The target was an Hsp20/alpha crystallin family protein from Candidatus Verstraetearchaeota.

Target sequence: MFPADYFDIQARLRGYMDGCLEPLTEIQETDNELIVRVDMPCVKSKDEIAVNVTEDTVSIEAKMEKAVQYERWGTFQRGVRFFKYSKTFTLPTKIDPERAKARFVKNVLELRLPKKEKVFKIEIQ

Starting minibinder sequence: DELRLSEAQRRRIVSILRRVIANPDGIIGLSEEDGVLFQHLIQEVMGRSASREEARRIARRVLAELE

Modelled complex:
Amino acid sequence: MFPADYFDIQARLRGYMDGCLEPLTEIQETDNELIVRVDMPCVKSKDEIAVNVTEDTVSIEAKMEKAVQYERWGTFQRGVRFFKYSKTFTLPTKIDPERAKARFVKNVLELRLPKKEKVFKIEIQ
Amino acid sequence: DELRLSEAQRRRIVSILRRVIANPDGIIGLSEEDGVLFQHLIQEVMGRSASREEARRIARRVLAELE
């Protein structure tokens, strides 16, 4: 509960973090799977990406091809520099990690995470 | 100790924000470095990362403050 009038744009762009960025992440839920899309510009290829999944969590780390640096607002002497992505988050439903698939195309990591089945139909014999 | 936008910084950020607002599918269309800069801006405003929809909403708010 910190409304925008508490922080002006200049203070918010000051930047204290160095080296590591949490990427934009979108989760789309379908009937049978979760589709996770992670925006990771400056990552050279899938070889720079590590993805670990459990039934209810995803952990992503990726190295940028080279550090991205830009000048902080108001001073030239202190820049902001990023060289990797890192994010860990919980999933809204349980998935089957053994069937998870990943691809990386045009700076977007896409995970397809099939849901874990919870309902069993019992056959009458 | 004065944290102010240079005119060049303002123009770059305004351009980034307008492109993101125009594109609902995330940061497609930005240069890779501008994509990193935008994600940093969102992380600073939110205190954590955001969805693409949240990021567009924040982009509209920030643009209104800069114009």

Every structure here was predicted, and every verdict on binding was computed from those structures rather than measured.

For the first mutant, L5K+A50E, the model expected binding to hold. In a binder loop, Lys5 lay against target Trp73 as leucine had, plausibly because lysine also has a long hydrocarbon stem. Binder Glu50 lost the backbone hydrogen bond that alanine had made with target Thr25, and the pose shifted without evident cost. The starting design remained the parent, the design on which further edits were made.

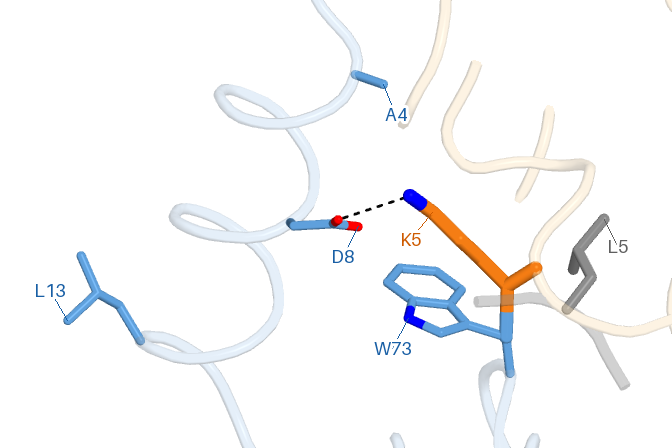
L5K near target Ala4, Asp8, Leu13 and Trp73, with the old side chain gray, the new one orange and target residues blue. The close-ups each come from a single predicted structure, whose polar contacts are dashed; only those that persist from model to model count as bonds in the text.

I13W+A50M was predicted to render the binder less potent. Position 13, in the binder's first helix, had no steady target contact before or after, and Met50 kept the backbone bond to target Thr25. Binder Gln9 lost its hydrogen bond to the backbone of target Glu71, but contacts at the edited sites did not explain the decline.

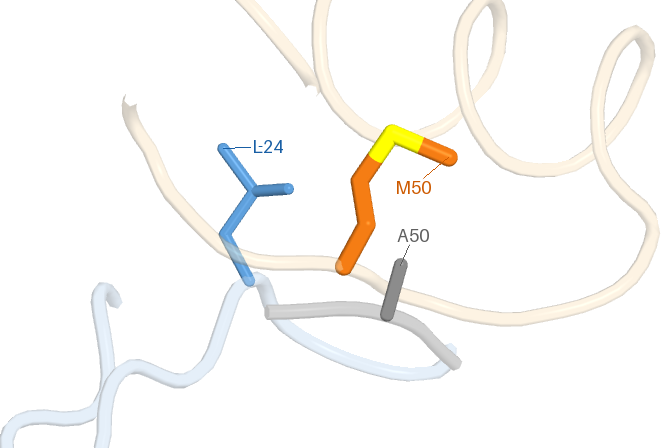
A50M beside target Leu24.

According to the structural model, G35S+L37A decreased binding. In the binder's second helix, Ser35 rested against target Pro41, which glycine had only grazed, while Ala37 still reached target Tyr70. Alanine offers an aromatic ring less nonpolar surface than leucine does, although either edit could have been responsible.

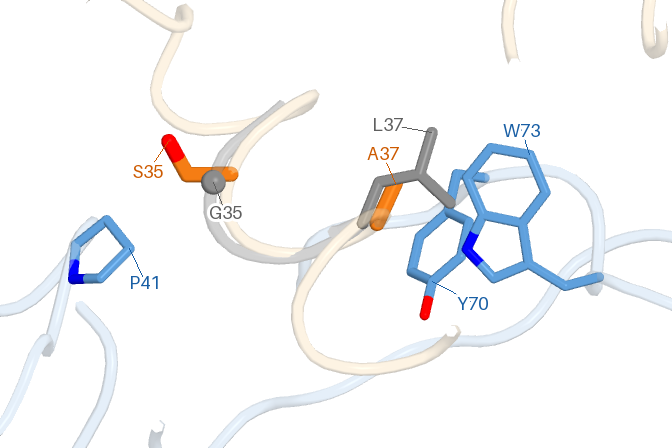
G35S and L37A with target Pro41, Tyr70 and Trp73.

Predicted binding dropped with Q9N+Q39V. Both binder glutamines had hydrogen-bonded to the target backbone, Gln9 at Glu71 and Gln39 at Asp39. The shorter Asn9 only brushed the target, and Val39 kept the contacts with target Leu21 and Leu24 but had no polar side chain to offer. The pose also moved.

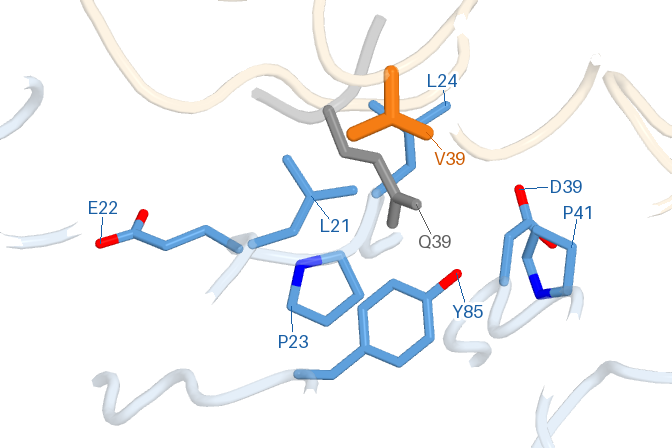
Q39V among target Leu21, Glu22, Pro23, Leu24, Asp39, Pro41 and Tyr85.

For A55L, the model expected binding to fall. Alanine and leucine both met target Leu24 from the binder's third helix, but with leucine the neighboring binder loop lost its packing against target Glu22 and its backbone bond to target Thr25. The larger side chain may have pushed apart an already snug fit.

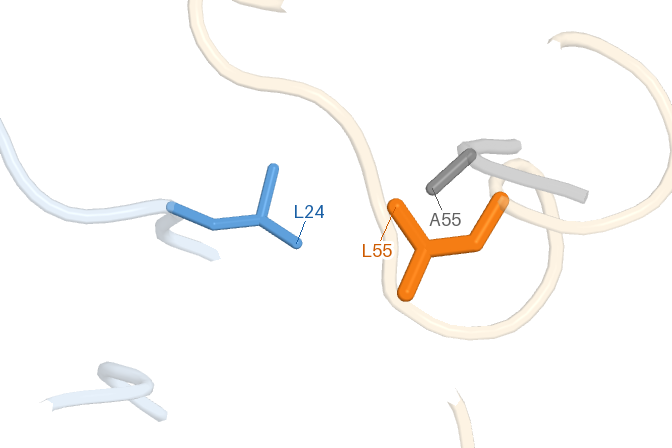
A55L beside target Leu24, with the old binder laid onto the new pose.

E32V made the binder less potent in the prediction. From the second helix, Glu32 had lain against target Pro41 and Cys42 and hydrogen-bonded to the Cys42 backbone and target Asn107. Valine kept only the packing against Cys42. A new salt bridge between binder Glu33 and target Lys66 apparently could not make up for those losses.

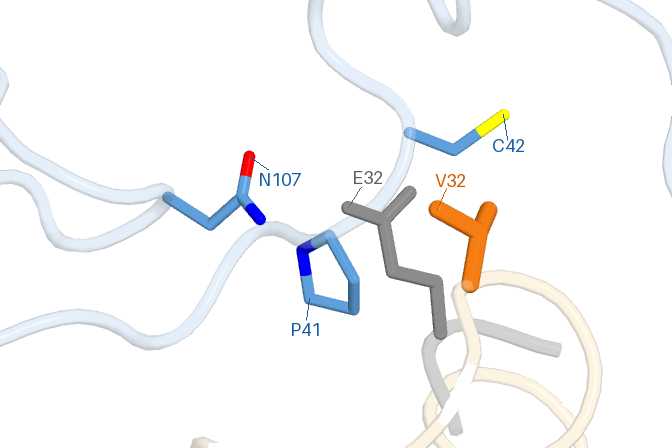
E32V with target Pro41, Cys42 and Asn107.

According to the structural model, I27T+Q43E decreased binding sharply. In the parent, loop residue Ile27 had covered target Asp39 and Pro41, and binder Gln43 had bonded to the backbone of target Glu22. The mutant could not be placed reliably, so its contacts were unknown. Lost nonpolar surface and a new negative charge near Glu22 were both possible causes.

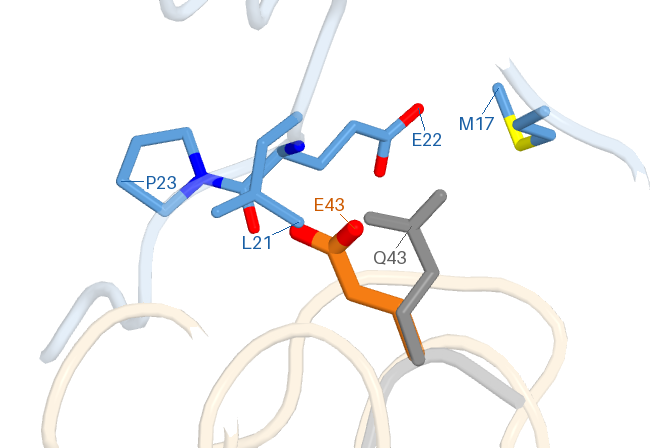
Q43E laid onto the earlier design's pose, with target Met17, Leu21, Glu22 and Pro23.

Given H40W+E65R, predicted binding rose. In the second helix, His40 had hydrogen-bonded to target Tyr70 and nestled against it, Val80 and Phe82. Tryptophan gave up the bond but kept those neighbors and added target Trp73, suggesting that this largely aromatic patch suited a broader ring. Position 65, in the third helix, had no steady contact either way, making Trp40 the likelier contributor, though it was not tested alone. Both edits were carried into the new parent.

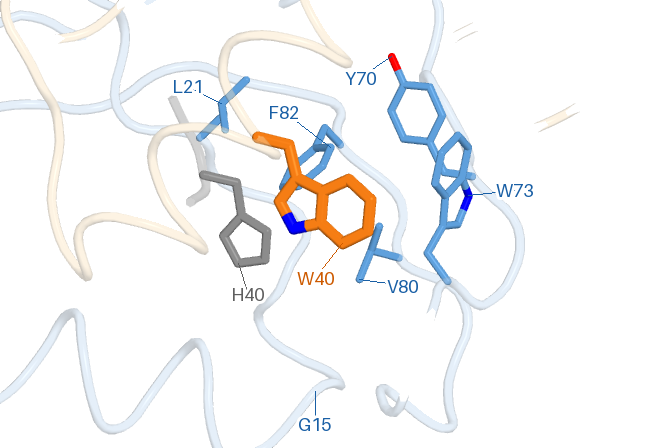
H40W among target Gly15, Leu21, Tyr70, Trp73, Val80 and Phe82.

Q39M was predicted to render the binder more potent. In this parent, Gln39 had touched target Leu24 and hydrogen-bonded to target Tyr85 and the backbone of target Asp39. Methionine exchanged those bonds for packing against the target's Leu21, Pro23, Leu24, Pro41 and Tyr85. A flexible, nonpolar side chain seemed to fit this mostly hydrophobic pocket better than the amide had, and the mutant became the parent.

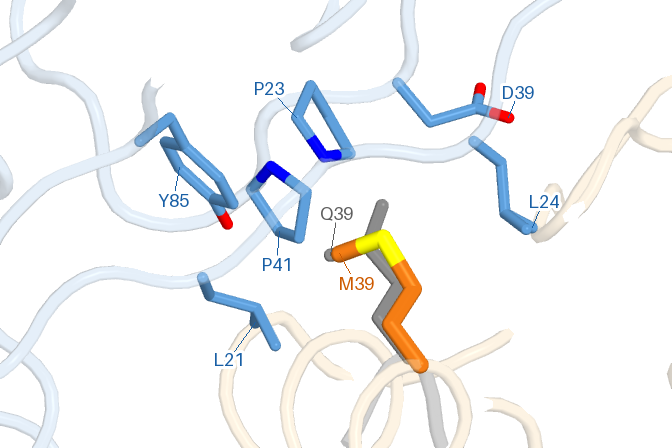
Q39M among target Leu21, Pro23, Leu24, Asp39, Pro41 and Tyr85.

For R12E+G35Y, the model expected binding to fall. Locally, both edits added contacts: Glu12, in the first helix, formed a salt bridge with target Arg72 and a hydrogen bond to target Trp73, while binder Tyr35 reached target Leu24, Asp39 and Pro41. However, the pose shifted and binder Ile27 lost its hold on Asp39 and Pro41. The tyrosine may have displaced it, a reminder to weigh new contacts against those they replace.

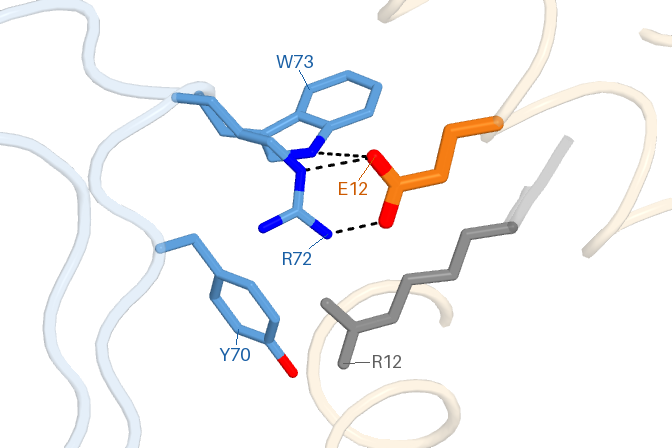
R12E with target Tyr70, Arg72 and Trp73.

According to the structural model, R12G+W40V greatly decreased binding. Binder Arg12 had leaned on target Trp73, whereas glycine made no lasting contact. Val40 retained target Tyr70 and Phe82 and picked up Leu21, but lost the tryptophan's reach to Tyr16, Trp73 and Val80. The binder moved, probably because the paired edits removed so much bulk around the aromatic patch.

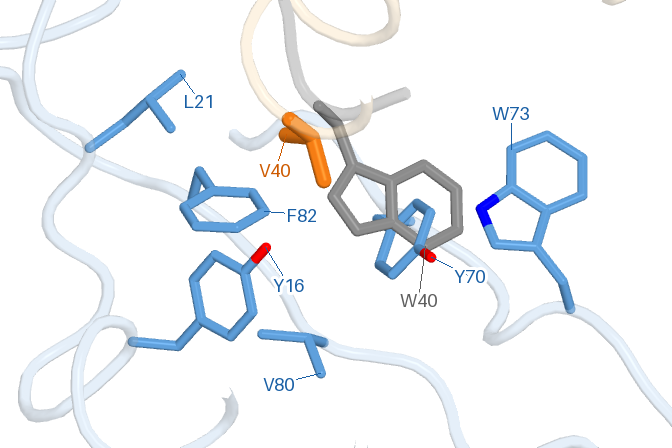
W40V among target Tyr16, Leu21, Tyr70, Trp73, Val80 and Phe82.

Predicted binding dropped steeply with G47N. In the loop between the binder's second and third helices, Gly47 had made a backbone hydrogen bond to target Arg12. Asparagine lost it and merely skimmed target Arg14, while binder Trp40 and Glu44 lost interactions with target Tyr16. The loop may have needed glycine's small size or backbone freedom.

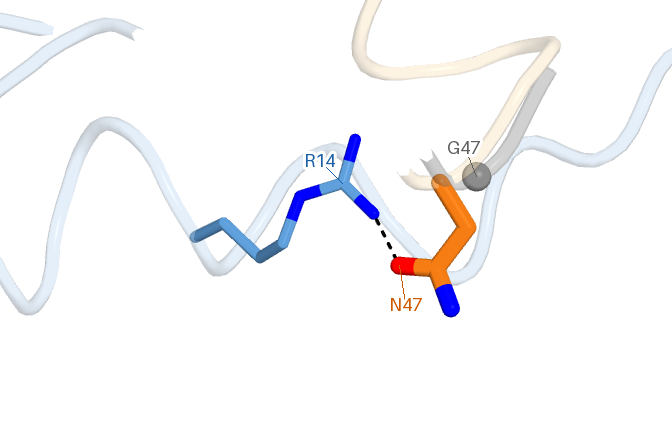
G47N near target Arg14, with the old binder laid onto the new pose.

For E2R, the model expected binding to stay about level. Neither side chain engaged the target steadily from this spot near the binder's amino terminus, which probably explained why reversing the charge mattered so little. The edit was not kept.

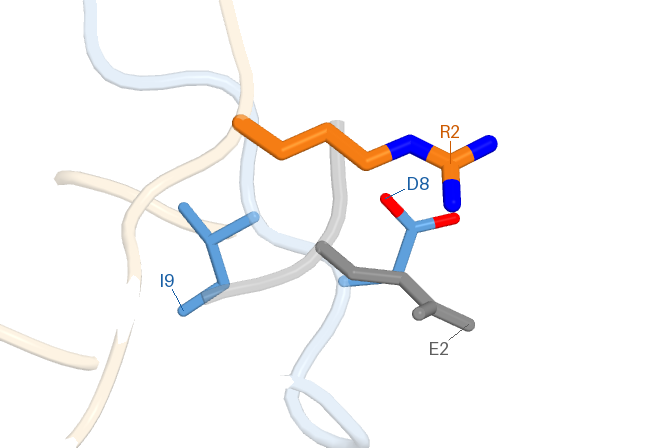
E2R near target Asp8 and Ile9, with the old binder laid onto the new pose.

M39L left the binder less potent in the prediction. Leucine preserved the contacts with target Leu21, Leu24, Pro41 and Tyr85 but missed Pro23, and binder Phe38 came away from Leu24. Since methionine and leucine are both hydrophobic and similar in size, shape appeared to matter in this pocket.

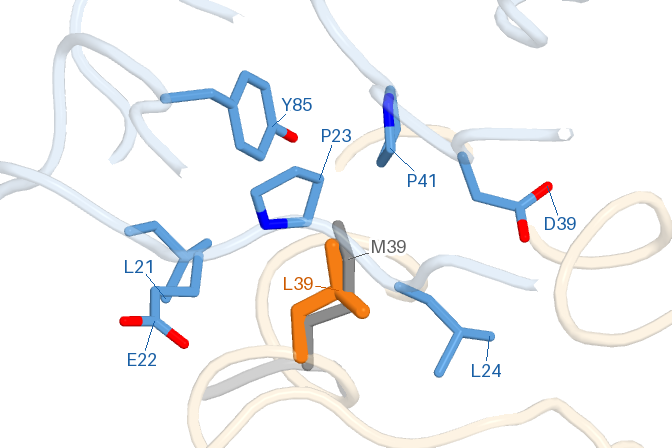
M39L among target Leu21, Glu22, Pro23, Leu24, Asp39, Pro41 and Tyr85.

According to the structural model, L37W+E44F decreased binding by a wide margin. Trp37 kept leucine's contacts with target Tyr70 and Trp73, yet binder Arg12 and Ile13 lost theirs with Trp73, hinting at crowding. Farther along the second helix, Phe44 gave up glutamate's hydrogen bond and packing with target Tyr16 and met target Gln10 instead. Either edit could have been costly.

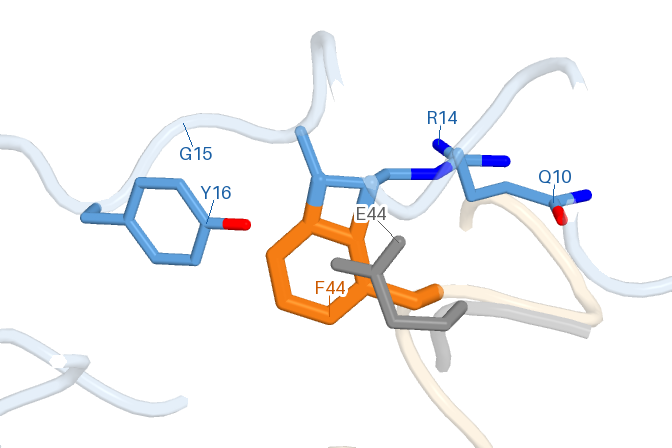
E44F with target Gln10, Arg14, Gly15 and Tyr16, the old binder laid onto the new pose.

Given L37W+A55L, predicted binding dropped markedly. Trp37 still lay against target Tyr70 and Trp73, but its backbone bond to Tyr70 was gone, while Leu55 stayed on target Leu24. The pose shifted, and binder Glu32 lost its bond to target Asn107. A55L had already been unfavorable alone, so the tryptophan could not take all the blame.

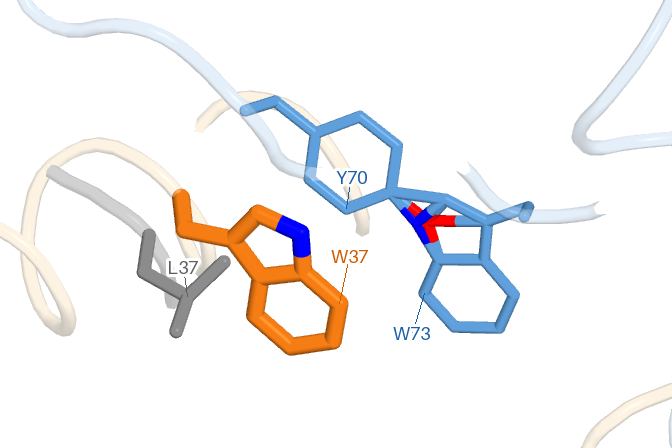
L37W beside target Tyr70 and Trp73.

For L37A alone, the model expected binding to fall steeply. Alanine kept the backbone bond and packing with target Tyr70 but no longer reached target Trp73, and binder Gln9 and Arg12 also lost their packing against that ring. Together with the tryptophan mutants, this suggested that leucine was well sized to support the cluster around Trp73.

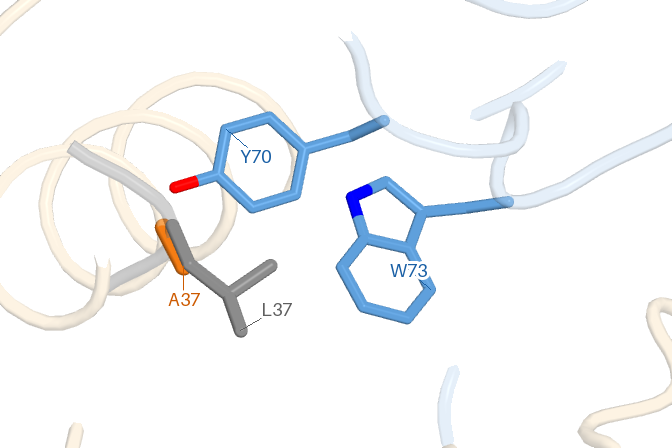
L37A beside target Tyr70 and Trp73.

M39T+S51T was predicted to render the binder far more potent. Thr39 kept target Leu21, Pro23 and Leu24 while releasing Pro41 and Tyr85, and loop residue Thr51, like serine before it, only grazed target Leu24 and Thr25. Elsewhere, binder Val36 gained target Cys42, binder Leu41 reached target Trp73, and the backbone of binder Ala50 bonded to target Lys87. A smaller residue at 39 may have let the helix settle more favorably, but neither edit was tested separately. Both passed into the new parent.

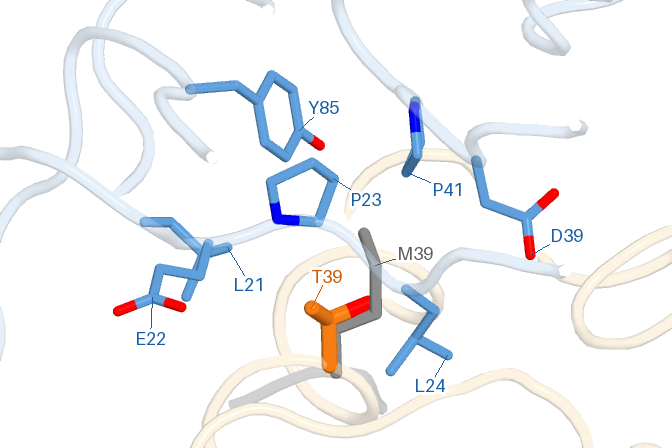
M39T among target Leu21, Glu22, Pro23, Leu24, Asp39, Pro41 and Tyr85.

According to the structural model, R10M left binding essentially unaffected. Position 10, in the first helix, made no steady target contact with either side chain. Binder Ile13 and Leu41 picked up target Phe7 without evident benefit, and the parent was retained.

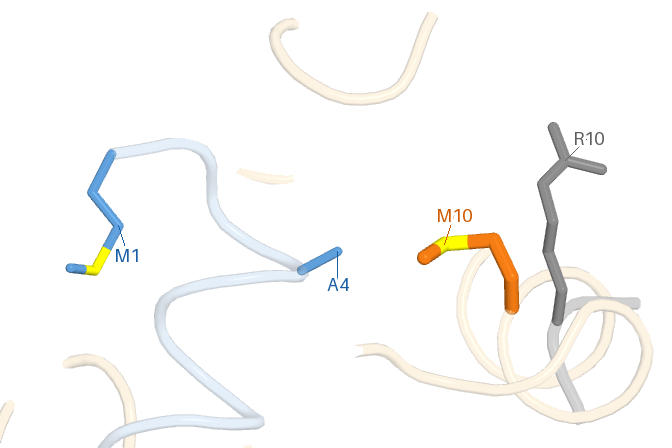
R10M near target Met1 and Ala4.

The best design overall carried M39T+S51T on top of the earlier gains, amounting to Q39T+H40W+S51T+E65R, and was predicted to bind far better than the starting design.

Final sequence: DELRLSEAQRRRIVSILRRVIANPDGIIGLSEEDGVLFTWLIQEVMGRSATREEARRIARRVLARLE

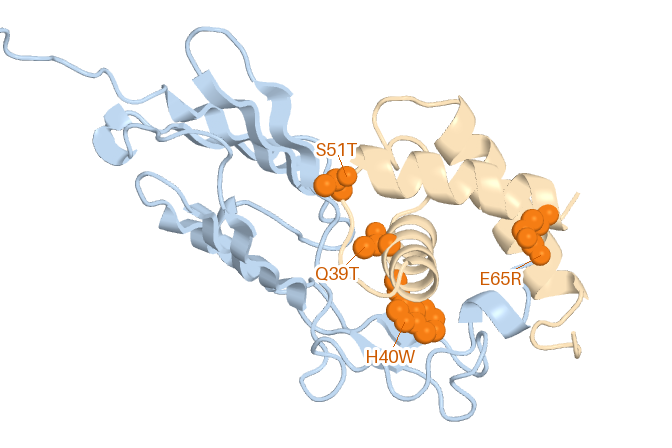
The whole final complex, with the target pale blue, the binder pale orange and the side chains that differ from the start as orange spheres.

Taken together, the predictions favored a binder whose second helix joined two hydrophobic regions of the target. At the patch formed by target Tyr16, Tyr70, Trp73, Phe76, Val80 and Phe82, they favored a large aromatic residue at binder position 40 and leucine at 37, with binder Val36 against Tyr70 and the first helix helping to surround Trp73. At target Leu21, Pro23 and Leu24, fit seemed to count for more than hydrophobicity. Methionine and threonine at binder position 39 both reached Pro23 and appeared in improved designs, the best pairing Thr39 with Thr51, whereas glutamine, valine and leucine did not pack against it.

Around this core, the favored binder kept Glu32 for its hydrogen bonds, glycine at 47 and a small alanine at 55. It also retained Arg12, Ile27, Gly35, Gln43 and Glu44, although the evidence for these came only from paired edits. The predictions argued against trimming Leu37 or enlarging Ala55 and, less directly, against shrinking Trp40 or adding bulk at 35 or 37. Edits at binder positions 2 and 10, which had no steady target contact, brought no predicted gain.